An antibody Fv against a DUF86 domain-containing protein

The surface covered by this antibody was a mostly helical face of a DUF86 domain-containing protein from Reyranella sp., where acidic side chains lay among hydrophobic ones. Every structure and every verdict on binding here came from computation, and none from measurement.

The target sequence was: MRRSRSIDLLQDILDFIDRIEAWSPNAAVRDSDVDEKTLYAVLHALQHIGEAISRLPKDVTDLAPEIPWARIRAMRNLIAHDYAGVDATIVWKTVRERLPELRISVMSMIDRLGQD

The starting antibody was: VH: EVQLVESGGGLVQPGGSLRLSCAASGFTLSEYNMSWVRQAPGKGLEWVATIRHRNGEKYYLDSVKGRFTISRDSSKNTLYLQMNSLRAEDTAVYYCAPLKHSVGNYWGQGTLVTVSS VL: DIQMTQSPSSLSASVGDRVTITCKASQNIFMNLAWYQQKPGKAPKTLIYLGAHLATGVPSRFSGSGSGTDFTLTISSLQPEDFATYFCLQTMSFPFTFGQGTKVEIK

Structure prediction before any mutation:
Amino acid sequence: MRRSRSIDLLQDILDFIDRIEAWSPNAAVRDSDVDEKTLYAVLHALQHIGEAISRLPKDVTDLAPEIPWARIRAMRNLIAHDYAGVDATIVWKTVRERLPELRISVMSMIDRLGQD
Amino acid sequence: EVQLVESGGGLVQPGGSLRLSCAASGFTLSEYNMSWVRQAPGKGLEWVATIRHRNGEKYYLDSVKGRFTISRDSSKNTLYLQMNSLRAEDTAVYYCAPLKHSVGNYWGQGTLVTVSS
Amino acid sequence: DIQMTQSPSSLSASVGDRVTITCKASQNIFMNLAWYQQKPGKAPKTLIYLGAHLATGVPSRFSGSGSGTDFTLTISSLQPEDFATYFCLQTMSFPFTFGQGTKVEIK
Repeated sequence: MRRSRSIDLLQDILDFIDRIEAWSPNAAVRDSDVDEKTLYAVLHALQHIGEAISRLPKDVTDLAPEIPWARIRAMRNLIAHDYAGVDATIVWKTVRERLPELRISVMSMIDRLGQD
Repeated sequence: EVQLVESGGGLVQPGGSLRLSCAASGFTLSEYNMSWVRQAPGKGLEWVATIRHRNGEKYYLDSVKGRFTISRDSSKNTLYLQMNSLRAEDTAVYYCAPLKHSVGNYWGQGTLVTVSS
Repeated sequence: DIQMTQSPSSLSASVGDRVTITCKASQNIFMNLAWYQQKPGKAPKTLIYLGAHLATGVPSRFSGSGSGTDFTLTISSLQPEDFATYFCLQTMSFPFTFGQGTKVEIK
């Protein structure tokens, strides 16, 4: 039951990463030309990723200690408090640099949890 | 051990219908984005449909939209493909697999659908 | 739709050869690419996920590289059991699309 809920949350994280990539295929190249609608959609998805992470039990996040879980939770809180003031450069750096690492770790976590 | 078993294939006339099943064991099917992939005899692989975990959002190859319906029954841990208005070009071996968001080799053996007069 | 172009369509090689297969996407797919092996009459087998990561139980002679639009599958020293057809798949966006396949044959 708790393991099944954790797998659902991990799959939600992957789905939101997929959406971010689909909405912003050029994010790795140019920050300055991304329209505001796309930026807000990406911020919304990052909030959902952070929310899913906040619901994960510690014994699940301990499967991937290489992921800075506390920093990701802090990012979600920052976005929630100052949605319009978020620095777009930081957003696109996160998409480019952090989400690929998170995706790999989350996929491994799903496999480890699902094998029991 | 993870296992996927497709069934429900057979010979059917053009315009007919079939329902394929993919029974999963060793994992909970509704926790994965599950897909149907087909392969016509002597041809390459073609994605057909995906059902998203939990929310059940469904995506289809354009040529099967309106004719095929992907679904699942969590109580039976089984994925389905309802195929209506079948055409000769739907002739293929049909596989189920998660394709994305999995690190393992989760493919069934396939079930053959032949659409012929 | 994203088109995946594999090359070559076929190749002949000897046991021990280094084999390289390429897959090119019509637009950026980040690392959303997988490689599959298929032997005649058998289901596909997952070799590589997310461009470069070996699936469970896949020998280390297989490797994947590339990102964005250009991807490569390499078999460092071809073995008799590696004669098969290889497919790439993009999972960046629906519809998911496979490359047309590369048949690796014994010389």

Numbering ran sequentially along each chain, without an antibody numbering scheme. Each variant was built on the reference, the best design up to that point, and compared with it.

We begin in CDR-H1, where heavy-chain E31I boosted predicted binding. The glutamate had hydrogen-bonded to target S4 and leaned on I7, but sat near the like charge of target D8. Isoleucine gave up the S4 bond, kept a backbone hydrogen bond to target Q11, and nestled against I7, I110 and G114. Removing repulsion and covering a greasy patch probably both helped. This variant became the reference.

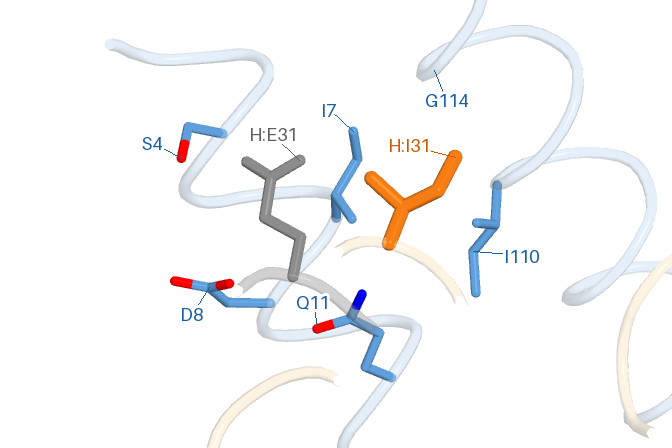
Heavy-chain E31I near target I7, D8, I110 and G114, with the old side chain gray, the new one orange and target residues blue. In every panel, a dashed line is a polar contact in that particular model; the text counts only contacts that most of the models share.

For light-chain N32G, the prediction was a large loss. The asparagine in CDR-L1 had hydrogen-bonded to target E21. Glycine could not make that side-chain bond and may have loosened the loop, but the variant could not be placed reliably on the target, so the cause stayed uncertain.

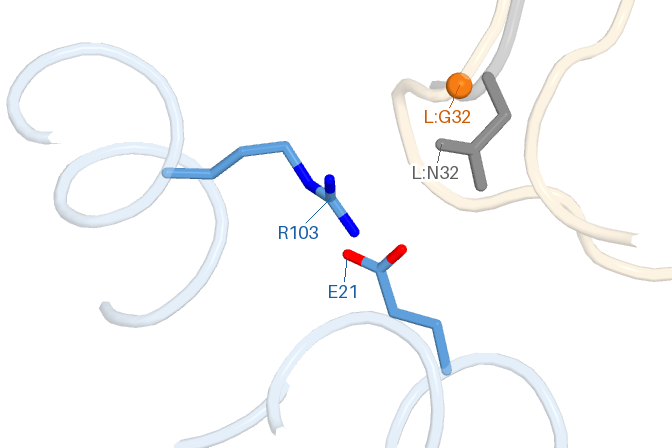
Light-chain N32G with target E21 and R103.

With heavy-chain Y106E and light-chain H53R, binding was expected to be severely compromised. The tyrosine had hydrogen-bonded to target D111 and Q115, whereas glutamate found no lasting partner. The light-chain arginine rested against target I104, as histidine had. Adding negative charge near D111 was a plausible culprit, though neither change was tested alone.

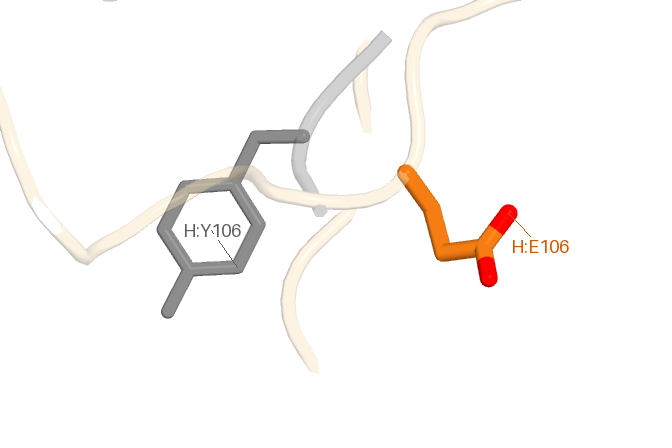
Heavy-chain Y106E, with the old binder overlaid on the new pose and no target residue near enough to draw.

Light-chain L50T was predicted to be on par with the reference. Leucine in CDR-L2 had lain across target R103, I104 and M107, and the smaller threonine reached only I104. The extra coverage apparently added little, and leucine stayed.

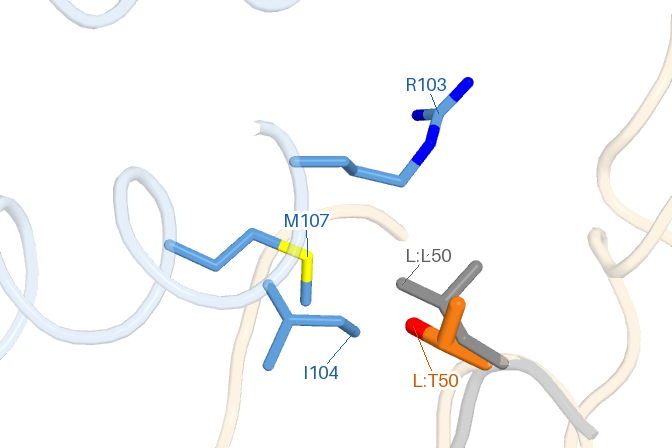
Light-chain L50T with target R103, I104 and M107.

Carrying heavy-chain S30E and light-chain Y49S, the antibody was expected to bind as before. The heavy-chain serine had only grazed target Q11, and glutamate held no contact. The light-chain framework tyrosine had pressed against target M107, while its replacement merely brushed I104. New CDR-H1 contacts with target I110, G114 and Q115 may have compensated. Neither change was kept.

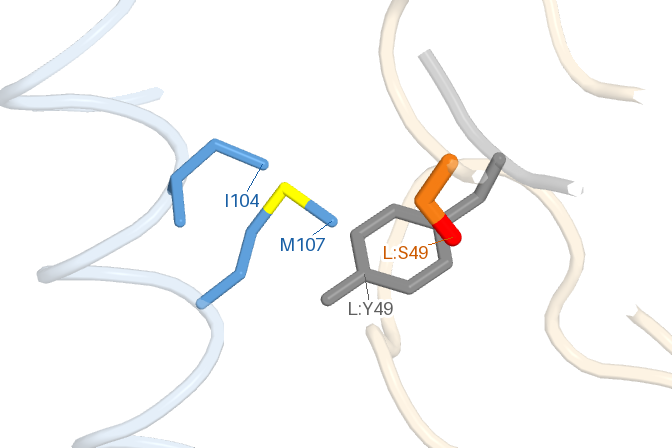
Light-chain Y49S with target I104 and M107.

The predicted affinity of heavy-chain V103I came out even with the reference. Both valine and isoleucine at this CDR-H3 position sat against target M107 and D111. The extra carbon found no new partner, and valine remained.

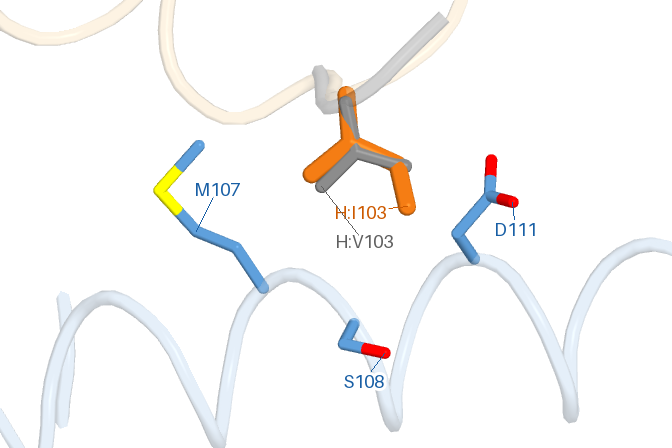
Heavy-chain V103I with target M107, S108 and D111.

Heavy-chain V103M with light-chain F30Y did not alter predicted binding. Methionine stayed on target M107 but traded D111 for S108. Tyrosine preserved the phenylalanine's contacts with target E21, P25 and A28 and added a hydrogen bond to the backbone of S24. Elsewhere, heavy-chain Y106 lost its bond to target D111. With no net benefit, the reference stood.

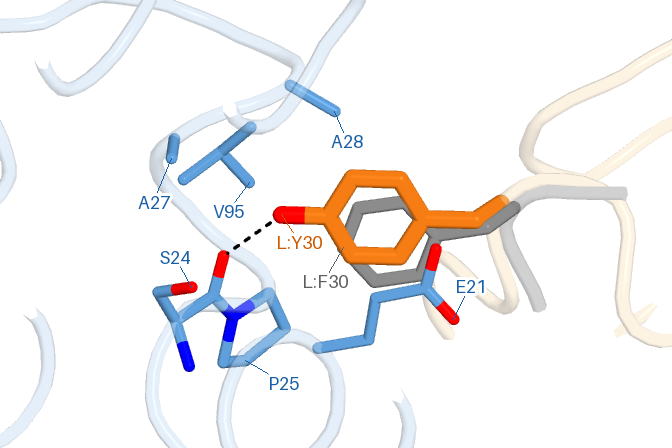
Light-chain F30Y with target E21, S24, P25 and A28.

For heavy-chain R54Y, the computed result was a large loss. This CDR-H2 arginine had formed salt bridges with target D8 and D12, while tyrosine simply lay against D12. A neutral ring seemed a poor answer to neighboring carboxylates.

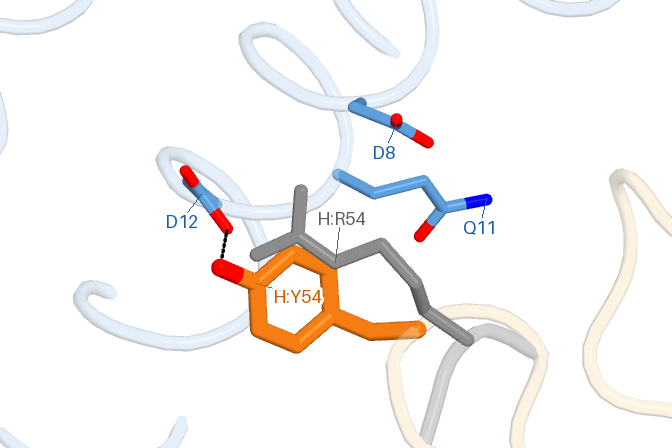
Heavy-chain R54Y with target D8, Q11 and D12.

Heavy-chain H101Y was expected to compromise binding. Histidine had fitted against target L14 and M107 and hydrogen-bonded to R103. Tyrosine only skimmed target D18, M107 and D111, and neighboring CDR-H3 contacts rearranged, suggesting that the larger ring did not fit the same niche.

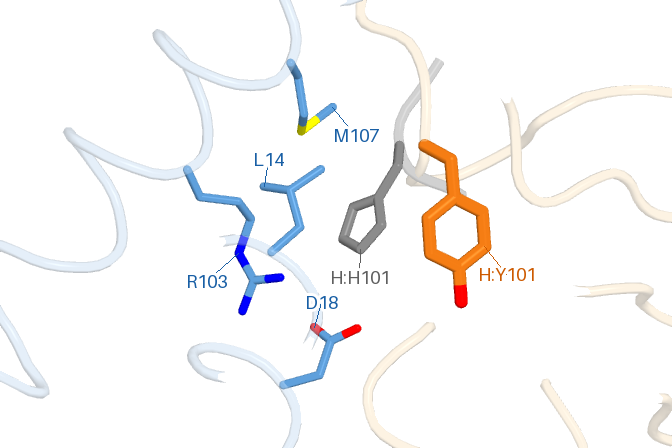
Heavy-chain H101Y with target L14, D18, R103 and M107.

The variant with heavy-chain Y32K and R54E was predicted to bind more loosely than the reference. Lysine turned the tyrosine's hydrogen bond with target D111 into a salt bridge. Glutamate, however, abandoned the arginine's bridges to target D8 and D12 and scarcely reached D15. Reversing the charge beside those aspartates was the likelier cause, although the pairing left that unproven.

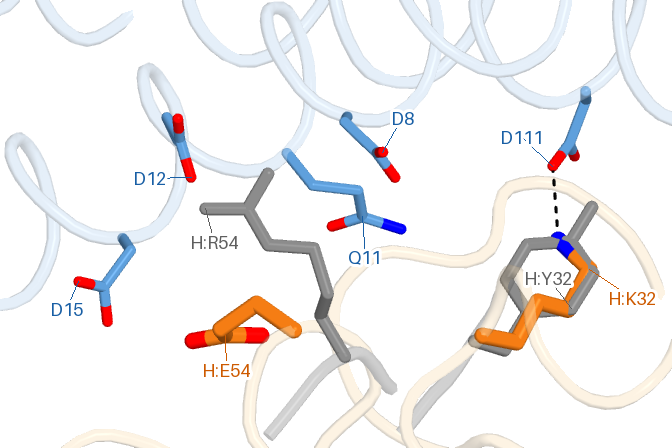
Heavy-chain R54E and Y32K with target D8, D12, D15 and D111.

With heavy-chain R54K and light-chain F30G, the antibody was predicted to bind less readily. Lysine kept the salt bridge to target D12 but not to D8. Glycine surrendered the ring's contacts with target E21, P25 and A28. Either loss could have mattered.

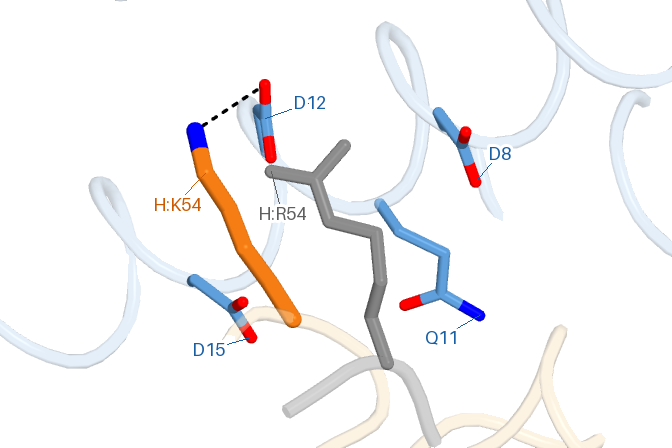
Heavy-chain R54K with target D8, Q11, D12 and D15.

In predicted affinity, heavy-chain R54N came out behind. Asparagine offered a hydrogen bond to target D12 in place of the salt bridges to D8 and D12. Polarity without positive charge appeared insufficient here.

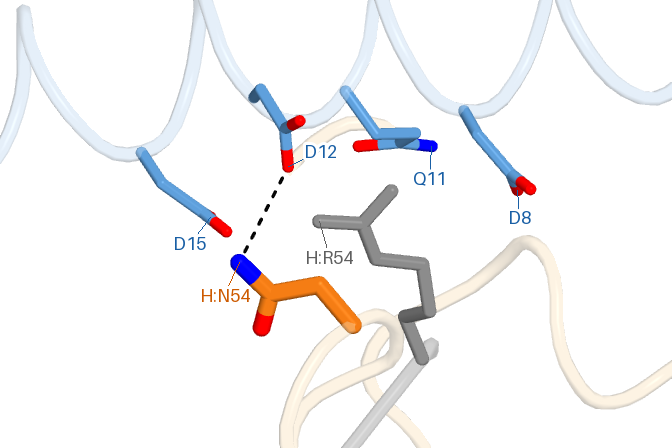
Heavy-chain R54N with target D8, Q11, D12 and D15.

Heavy-chain R52M with K100R reduced predicted binding. Methionine lost the arginine's salt bridge to target D15 and found nothing in its place. At heavy-chain position 100, arginine behaved like lysine, pairing with target D18 while sitting near the positive R103. That pointed toward the missing D15 bridge, without isolating it. The reference still carried only heavy-chain E31I.

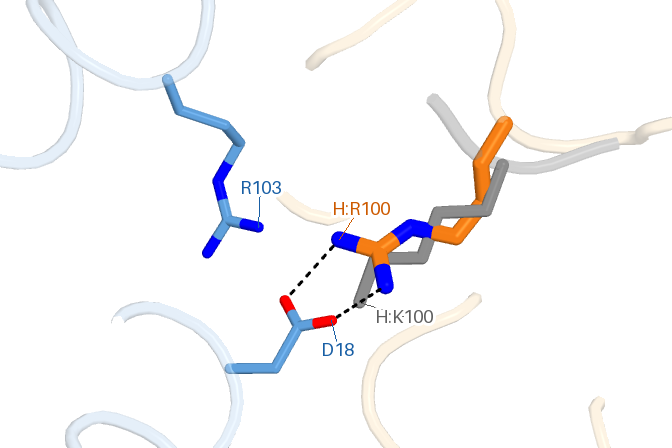
Heavy-chain K100R with target D18 and R103.

For heavy-chain S102V with G104R, the prediction was a gain. Valine, like serine, made only glancing contact with target M107. Where glycine had offered no contact, arginine formed a salt bridge with target D111. Elsewhere, heavy-chain H53 switched its hydrogen bond from target D15 to D8, and light-chain N32 gained one to target R103. The new bridge was an appealing explanation, but the credit belonged to the pair, and both changes entered the reference.

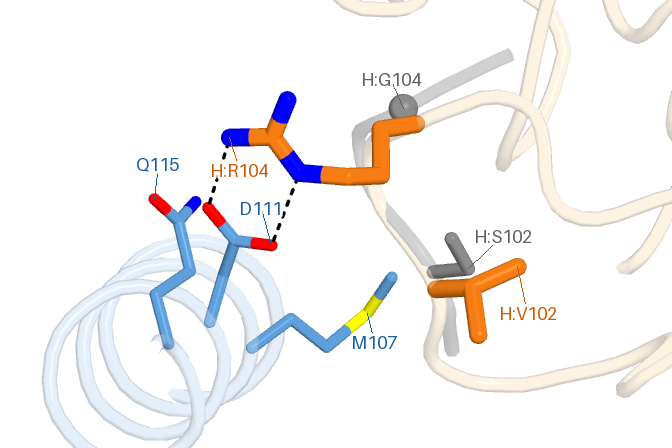
Heavy-chain G104R and S102V with target M107, D111 and Q115.

On this reference, heavy-chain R54K was expected to leave binding untouched. Lysine again held target D12 and let go of D8, so a positive charge paired with D12 seemed enough. This also cast suspicion on light-chain F30G in the earlier pairing, though the background differed. Arginine was retained.

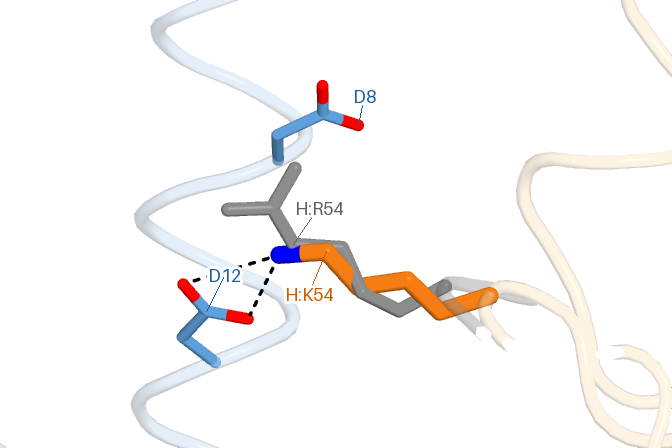
Heavy-chain R54K with target D8 and D12.

The best design overall combined heavy-chain E31I, S102V and G104R with an unchanged light chain. It had a confidently modelled interface and was predicted to bind far better than the starting antibody.

Its sequence was: VH: EVQLVESGGGLVQPGGSLRLSCAASGFTLSIYNMSWVRQAPGKGLEWVATIRHRNGEKYYLDSVKGRFTISRDSSKNTLYLQMNSLRAEDTAVYYCAPLKHVVRNYWGQGTLVTVSS VL: DIQMTQSPSSLSASVGDRVTITCKASQNIFMNLAWYQQKPGKAPKTLIYLGAHLATGVPSRFSGSGSGTDFTLTISSLQPEDFATYFCLQTMSFPFTFGQGTKVEIK

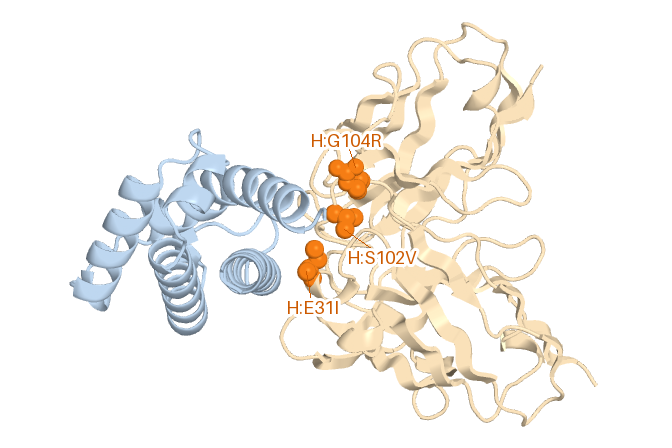
The final complex, with the target pale blue, the antibody pale orange and side chains differing from the start shown as orange spheres.

So what did this target want? Above all, the predictions favored positive side chains facing its aspartates. The clearest case was arginine or lysine at heavy-chain 54, by target D8 and D12. Less directly, they supported arginine at heavy-chain 52 for target D15 and at heavy-chain 104 for target D111, the latter tested only alongside valine at 102. Heavy-chain 100 stayed positive throughout, opposite target D18.

Between the charges, they favored isoleucine at heavy-chain 31 against target I7, and histidine over tyrosine at heavy-chain 101 against target L14 and M107. Near target E21, they favored asparagine at light-chain 32 and probably an aromatic ring at light-chain 30. Heavy-chain 103 tolerated other hydrophobic residues, and light-chain 50 a smaller one. The things to avoid, by these predictions, were neutral residues at heavy-chain 54, glycine at light-chain 32 and, more tentatively, acidic residues at heavy-chain 54 or 106.